# Stepwise changes to a nanobody against a bacterial VOC domain-containing protein

The target was a bacterial VOC domain-containing protein.

Target sequence: MIIKGFDHVSIIISDVEENLKFYRDILGFDVKMDFYDEGERARIIFLNMGNSMLELISPDDNPTFFEKRRWDDRKKGGVEHIAFLVEDVDKIYEYLKTKGIEFILGPLEFPDGKYGYFYGPEGVLLEIISWK

Starting nanobody, numbered sequentially along the chain: DVQLVESGGGLVQPGGSLRLSCAASGDIDSFSNVGWYRQAPGKQRELVATINIFGATNYADSVKGRFTISRDNAKNTVYLQMNSLRPEDTAVYYCNAREAPNLNTVEDYWGQGTLVTVSS

The predicted pose of the binder on its target:
């Protein structure tokens, strides 16, 4: 009897259309669920990431603040970024660049792979990474 | 203009296998999401399997463990390997490709469909 693995991470958003354009249309993830939760008073969207999900929560009372994390600022604790596993970081970098998505760091090599950082909508720090 | 051409459909007995192919006229690497949907008579079209630009796959619960999506970028082709077929898998299978040519637009392309019949 064990934890079976990672199921999802949740982010609070304000602009559903902008977030769907980014995650669904540009990154190509599929919407698994999209419903209104009366108890939470929010629209809930689950995006399929394969064996896991990204949950977008759009509350009726829109958030008033979005913290824009940086990979190089360790004075603030908490969740720093979300990473996507990819086969070829350079190829994905070029694809994202053609969509107007600029990297804030990388692509860079490290002994066990390659990685790079960019922002999603509303300042969410995202990473793509490949492992040797 | 992007064209998607399906092939590989046909009549198969329960428990059998088929492999569907979808050939794309454009560079398959330009699509953010490619995959397969199906529609049985009198039913709504449903997602079967997709694969995105990262290689992340998505399967309908009803086909998990039986169907496998893959792509061959050199041939601009997406495949659906269908194993352990059941009568409820009978449908017209459609290839779909999603492209976001710029930050403000998205386009979906559909093939003409290929019929899969699973019948004893």
């Amino acid at each position: 009897m064990i934890i079976k693995g990672f199921d999802h991470v949740s982010i609070i958003i304000s602009d559903v259309e902008e977030n769907l354009k980014f995650y669904r249309d540009i990154l190509g993830f599929d919407v698994k669920m999209d419903f209104y939760d009366e108890g939470e008073r929010a629209r809930i969207i689950f995006l399929n990431m394969g064996n896991s999900m990204l949950e977008l929560i759009s509350p009726d009372d829109n958030p008033t603040f979005f913290e824009k994390r940086r990979w190089d600022d360790r004075k603030k604790g908490g969740v720093e970024h979300i990473a996507f596993l990819v086969e070829d970081v350079d190829k994905i970098y070029e694809y994202l660049k053609t969509k107007g998505i600029e990297f804030i760091l990388g692509p860079l090599e490290f002994p066990d792979g390659k990685y790079g950082y960019f922002y999603g909508p509303e300042g969410v720090l995202l990473e793509i990474i490949s492992w040797k | 203009d992007v064209q998607l051409v399906e092939s590989g459909g046909g009549l198969v007995q329960p428990g059998g296998s088929l492999r569907l192919s979808c050939a794309a006229s454009g560079d398959i690497d330009s699509f953010s999401n490619v995959g397969w949907y199906r529609q049985a008579p009198g039913k709504q079209r449903e997602l079967v399997a997709t694969i995105n630009i990262f290689g992340a796959t998505n399967y309908a619960d009803s086909v998990k463990g039986r169907f496998t999506i893959s792509r061959d970028n050199a041939k601009n082709t997406v495949y659906l390997q269908m194993n352990s077929l059941r009568p409820e898998d009978t449908a017209v299978y459609y290839c779909n490709a999603r492209e976001a040519p710029n930050l403000n637009t998205v386009e979906d392309y559909w093939g003409q469909g290929t019929l899969v019949t699973v019948s004893s």

All structures were computed, and the binding outcomes drawn from them were predictions rather than measurements.

## 1. Positions 29, 54 and 56

Here, changing aspartate 29 to glycine, phenylalanine 54 to proline and alanine 56 to proline sharply lowered predicted binding relative to the starting design, which remained the reference. Binder Asp29 had formed a salt bridge with target Lys91, and binder Phe54 had occupied a hydrophobic patch including target Phe29, Phe84, Val86 and Ile92. The variant could not be placed reliably; the prolines may have distorted CDR2.

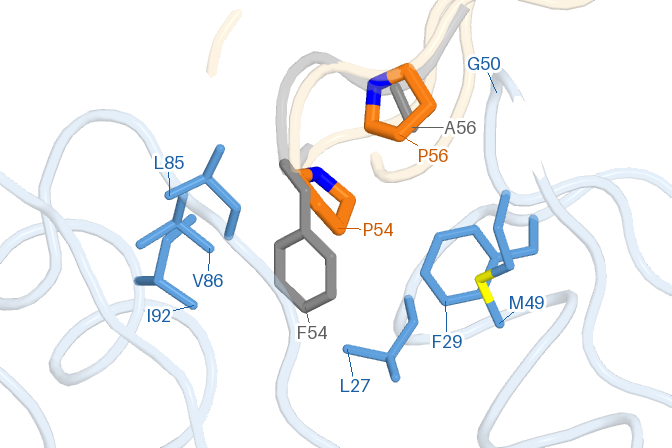
Phenylalanine 54 and alanine 56 to proline near target Phe29, Met49 and Ile92, with old side chains gray, new ones orange and target residues blue. These views use one predicted model apiece and draw its polar contacts as dashes; the text counts only contacts that most of the models share.

## 2. Positions 29, 58 and 104

The complex carrying aspartate 29 to proline, asparagine 58 to aspartate and asparagine 104 to serine was predicted to be far weaker than the reference. Its geometry was uncertain, but binder Asn58 had hydrogen-bonded to target Asp30 and Asn48, where a negative charge was plausibly repelled.

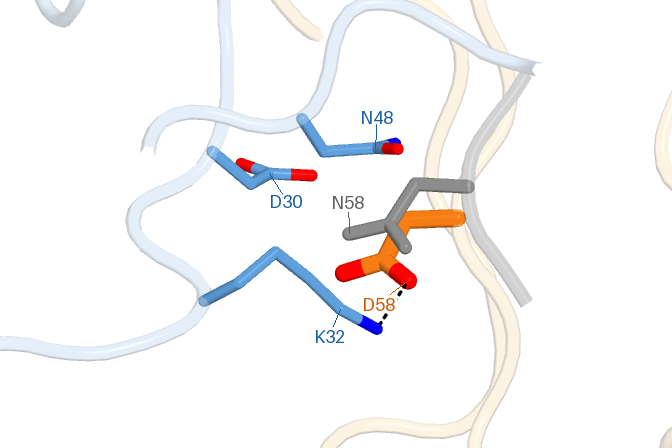
Asparagine 58 to aspartate beside target Asp30, Lys32 and Asn48.

## 3. Positions 32, 33 and 104

With serine 32 to proline, asparagine 33 to arginine and asparagine 104 to aspartate, predicted binding weakened. In CDR1, Pro32 met target Tyr95 but lacked serine's hydrogen bond to the target Asp25 backbone. Binder Arg33 gained a salt bridge to target Asp30 while binder Arg98 lost its own, suggesting competition for that charge.

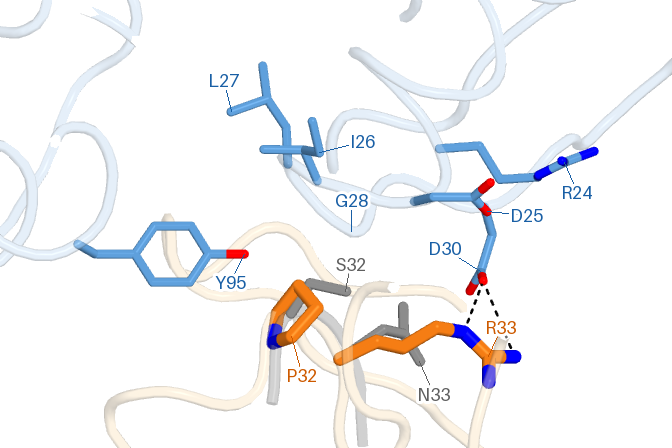
Serine 32 to proline and asparagine 33 to arginine near target Asp25, Asp30 and Tyr95.

## 4. Positions 56 and 103

Changing alanine 56 to valine and leucine 103 to glutamine in the binder was expected to raise affinity, and both entered the reference. In CDR2, Val56 rested against target Phe29 and Met49, which alanine had scarcely reached. In CDR3, Gln103 traded contact with target Ile26 for backbone-mediated hydrogen bonds with target Lys21 and Lys99. Either gain may have outweighed binder Arg98 losing its bonds to target Arg24 and Asp30.

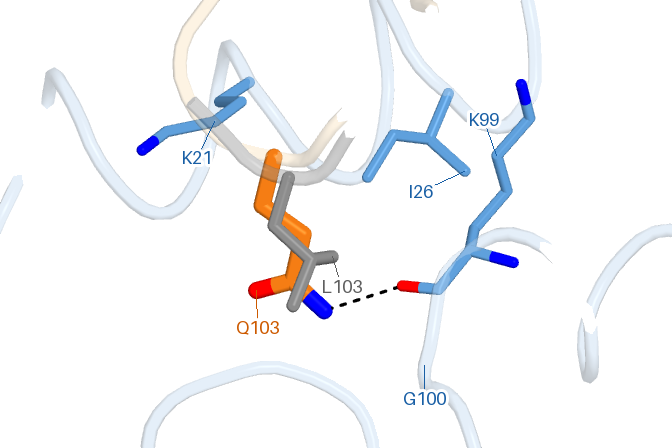
Leucine 103 to glutamine among target Lys21, Ile26 and Lys99.

## 5. Positions 50 and 54

Here, threonine 50 to asparagine and phenylalanine 54 to tyrosine greatly lowered computed binding, leaving no dependable arrangement. Binder Thr50's hydrogen bond to target Asp30 may have been disturbed, or the tyrosine hydroxyl may have been costly to bury in the hydrophobic patch.

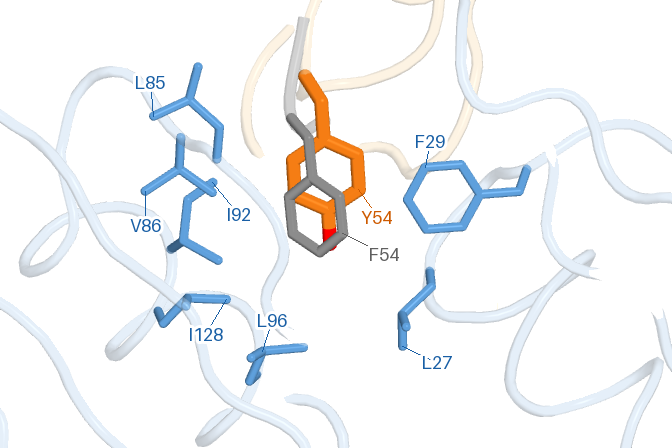
Phenylalanine 54 to tyrosine near target Leu27, Phe29 and Ile92.

## 6. Positions 32 and 98

The variant with serine 32 to aspartate and arginine 98 to lysine was predicted to bind far less tightly than the reference. Its placement was unresolved. Binder Ser32 had hydrogen-bonded to the target Asp25 backbone, and a carboxylate probably suited that acidic neighbourhood poorly.

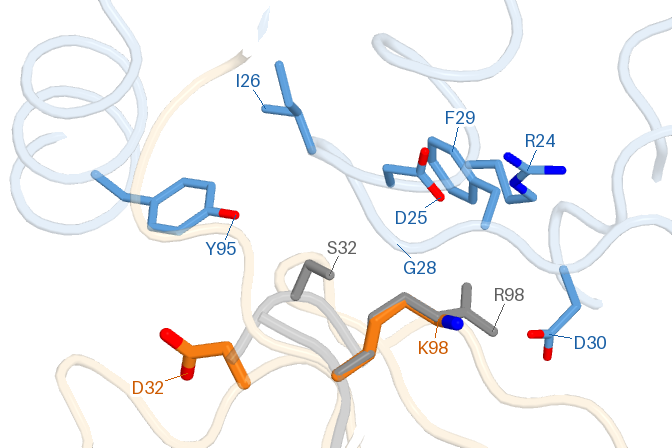
Serine 32 to aspartate and arginine 98 to lysine, overlaid on the reference pose near target Arg24, Asp25 and Asp30.

## 7. Positions 32, 33 and 98

With serine 32 to glutamine, asparagine 33 to glutamate and arginine 98 to lysine, predicted binding weakened severely, and no credible complex emerged. Binder Asn33 had hydrogen-bonded to target Asp30, which glutamate would probably repel. Lys98, shared with the previous variant, could also have contributed.

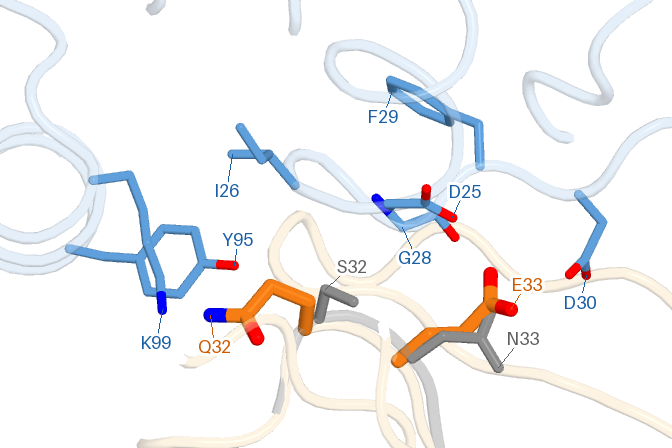
Serine 32 to glutamine and asparagine 33 to glutamate, overlaid on the reference pose near target Asp25, Gly28 and Asp30.

## 8. Positions 54 and 100

Changing phenylalanine 54 to leucine and alanine 100 to threonine was expected to raise affinity, and both were carried forward. Binder Leu54 kept most of the hydrophobic patch, though not target Leu27 or Ile128. Binder Thr100 preserved alanine's contacts and added a side-chain hydrogen bond to target Lys99. That bond may have helped, but the changes were not tested separately.

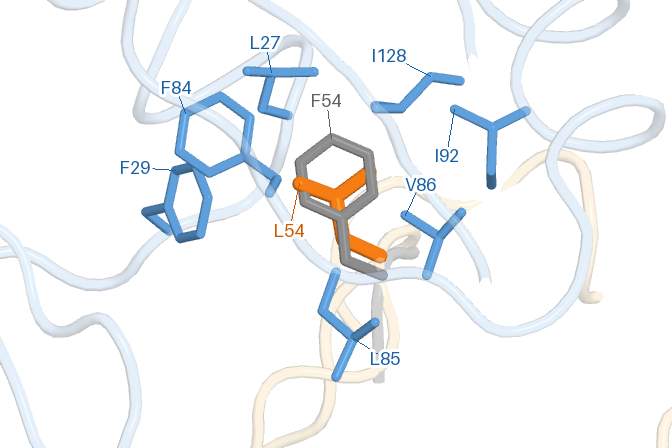
Phenylalanine 54 to leucine among target Phe29, Phe84, Val86 and Ile92.

## 9. Positions 33 and 103

Here, asparagine 33 to arginine and glutamine 103 to tryptophan kept predicted binding about steady, so the reference stood. Binder Arg33 formed a salt bridge with target Asp30 but lost the hydrogen bond to target Gly28. Binder Trp103 spread across target Lys21, Phe22, Ile26 and Ile101, yet the added contact brought no net gain.

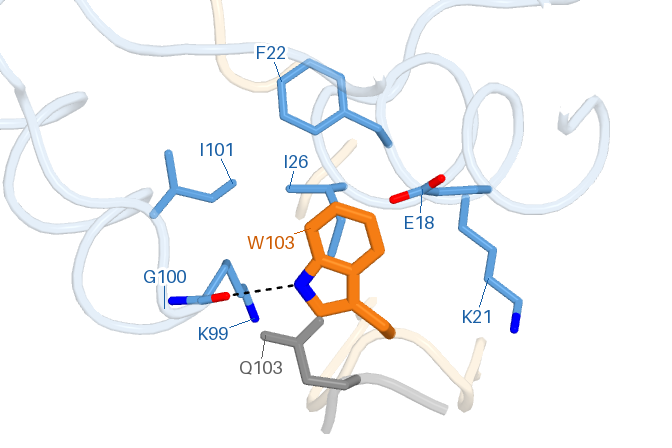
Glutamine 103 to tryptophan near target Lys21, Phe22, Ile26 and Ile101.

## 10. Positions 57, 98 and 104

With threonine 57 to leucine, arginine 98 to leucine and asparagine 104 to aspartate, predicted binding improved, and this variant became the reference. Binder Leu98 lay against target Asp25, which arginine had by then only grazed, while binder Asp104 turned a hydrogen bond with target Lys21 into a salt bridge. Framework Leu47 also gained contact with target Asp30. Binder Leu57 stayed peripheral, making the CDR3 changes the likelier contributors.

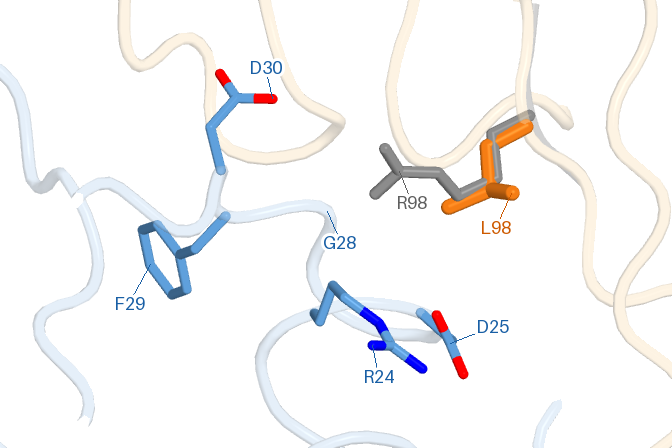
Arginine 98 to leucine beside target Arg24, Asp25 and Asp30.

## 11. Positions 52 and 101

The complex carrying asparagine 52 to glutamine and proline 101 to tryptophan was modelled as far weaker than the reference. The longer binder Gln52 bonded to target Asp30 and Asn48 instead of the Leu27 backbone, and binder Trp101 found no stable partner. Binder Val56 lost target Phe29 and binder Thr100 lost its side-chain bond to target Lys99, suggesting that both loops had shifted.

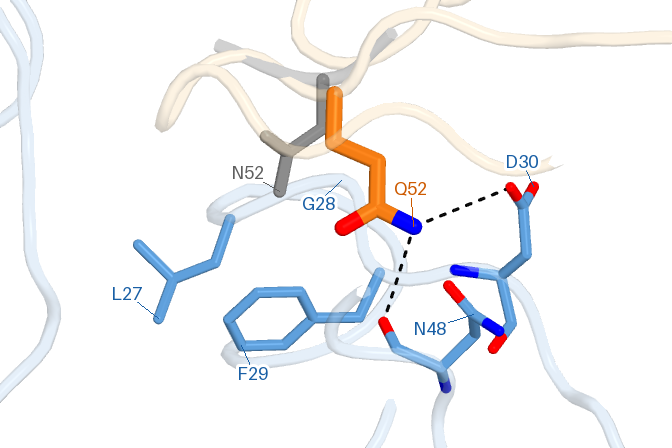
Asparagine 52 to glutamine near target Leu27, Asp30 and Asn48.

## 12. Positions 98 and 103

Changing leucine 98 to tryptophan and glutamine 103 to arginine was expected to leave affinity roughly intact, and neither was kept. Binder Trp98 hydrogen-bonded to the backbone of target Arg24 and Asp25, whereas binder Arg103 lost the bond to target Lys21 and only skimmed the surface. These effects may have cancelled.

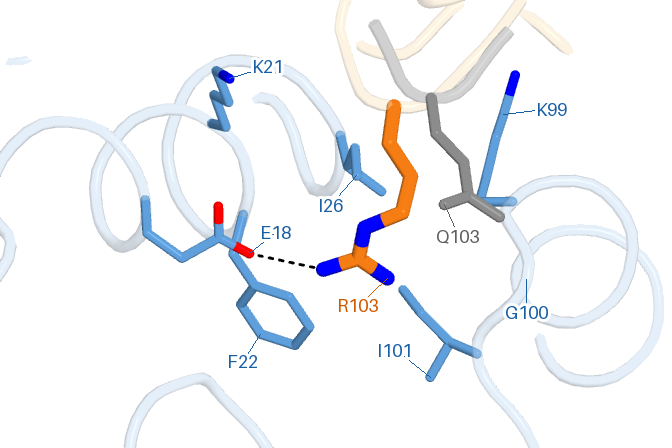
Glutamine 103 to arginine near target Lys21, Ile26 and Lys99.

## 13. Positions 32, 54 and 106

Here, serine 32 to arginine, leucine 54 to isoleucine and valine 106 to leucine greatly lowered predicted binding. Binder Ser32 and Val106 had both adjoined target Asp25, so larger residues may have crowded it, although no reliable structure was available to confirm this.

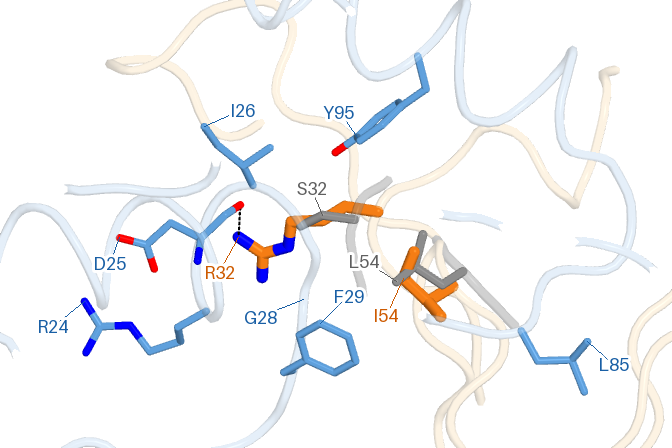
Leucine 54 to isoleucine and serine 32 to arginine near target Asp25, Ile26 and Phe29.

## 14. Positions 33 and 53

The variant with asparagine 33 to glycine and isoleucine 53 to threonine was predicted to bind far less tightly than the reference, with no settled orientation. Glycine removed the side chain that had bonded to target Gly28 and Asp30. The smaller, polar threonine probably also covered target Leu27 and Tyr95 less well than isoleucine had.

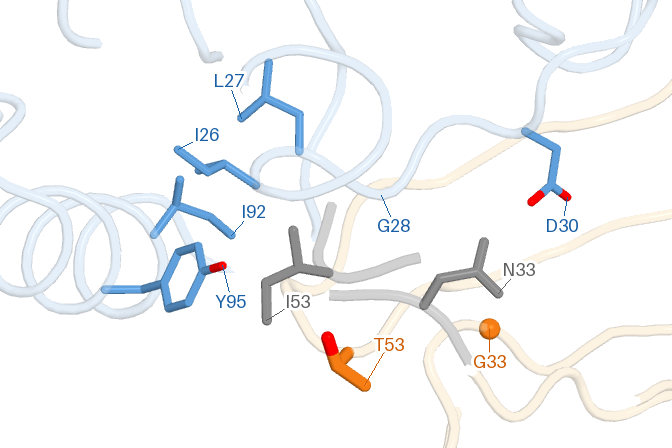
Isoleucine 53 to threonine and asparagine 33 to glycine near target Leu27, Asp30 and Tyr95.

## 15. Positions 58 and 98

With asparagine 58 to aspartate and leucine 98 to arginine, computed binding weakened. Binder Asp58 put a like charge beside target Asp30 in place of a hydrogen bond, supporting the repulsion inferred in step 2. Binder Arg98 bonded to the target Arg24 backbone but gave up leucine's packing against target Asp25.

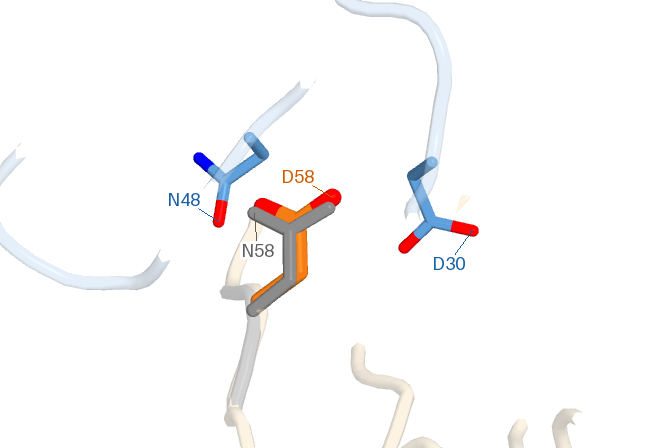
Asparagine 58 to aspartate beside target Asp30 and Asn48.

## 16. Positions 33 and 53

Changing asparagine 33 to serine and isoleucine 53 to phenylalanine was expected to lower affinity greatly. Binder Ser33, apparently too short, lost the hydrogen bonds to target Gly28 and Asp30. Binder Phe53 retained target Tyr95 but left Leu27 for Lys91 and Ile92 on the target helix.

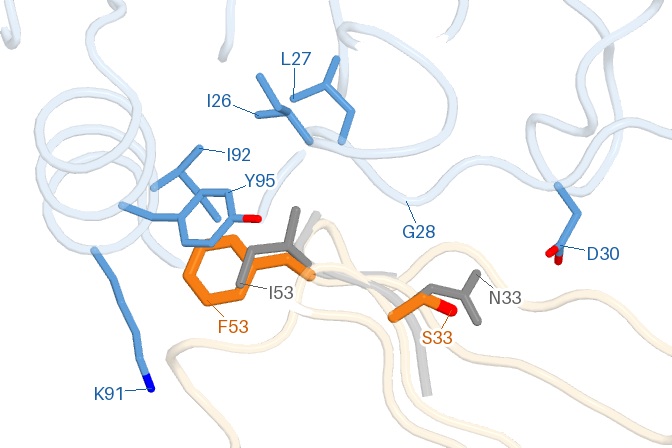
Isoleucine 53 to phenylalanine and asparagine 33 to serine near target Gly28, Lys91 and Tyr95.

## 17. Positions 30, 53 and 103

Here, serine 30 to leucine, isoleucine 53 to tryptophan and glutamine 103 to aspartate sharply lowered predicted binding. Tryptophan may have been too bulky for isoleucine's place against target Leu27 and Tyr95, but the complex was too uncertain to assign a cause.

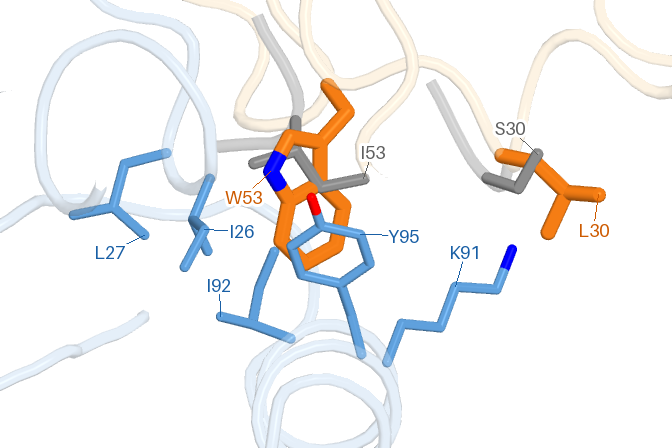
Isoleucine 53 to tryptophan and serine 30 to leucine near target Leu27, Lys91 and Tyr95.

## 18. Positions 53 and 54

The complex carrying isoleucine 53 to leucine and leucine 54 to asparagine was predicted to be far weaker than the reference, and its structure was ill defined. Asparagine resembles leucine in size, but its amide probably lacked partners among target Phe29, Phe84, Val86 and Ile92.

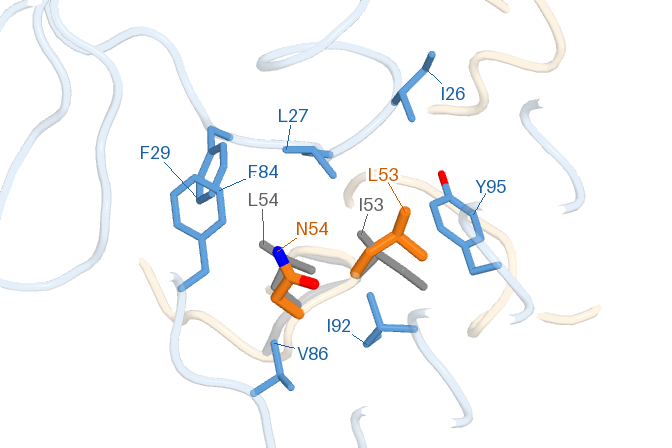
Leucine 54 to asparagine and isoleucine 53 to leucine, overlaid on the reference pose near target Leu27, Phe29 and Ile92.

## The final design and the target's preferences

The best design, predicted to bind far more tightly than the start, came from step 10. It combined Leu54, Val56, Leu57, Leu98, Thr100, Gln103 and Asp104.

Final sequence: DVQLVESGGGLVQPGGSLRLSCAASGDIDSFSNVGWYRQAPGKQRELVATINILGVLNYADSVKGRFTISRDNAKNTVYLQMNSLRPEDTAVYYCNALETPNQDTVEDYWGQGTLVTVSS

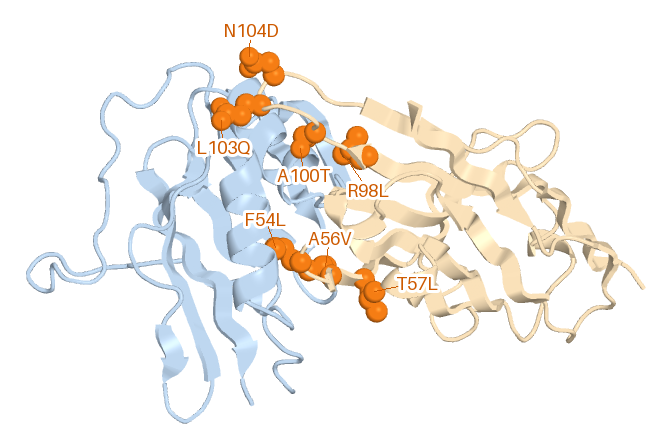
The final complex, with the target pale blue, the binder pale orange and side chains differing from the start as orange spheres.

Because every step combined changes, preferences at single positions remained inferences. The predictions favored moderately sized hydrophobic residues in CDR2: Ile53 against target Leu27 and Tyr95, Leu54 in the patch around target Phe29 and Ile92, and Val56 against target Met49. They also favored compact, neutral hydrogen-bonding residues, with binder Ser32, Asn33 and Asn52 engaging the target backbone, and binder Asn33, Thr50 and Asn58 surrounding target Asp30. In CDR3, they favored Leu98 against target Asp25, Thr100 bonded to target Lys99 and Asp104 paired with target Lys21, while binder position 103 accepted varied side chains.

The predictions disfavored variants with acidic residues near target Asp30, replacements for binder Ser32 or Ile53, or polar residues or proline at binder position 54.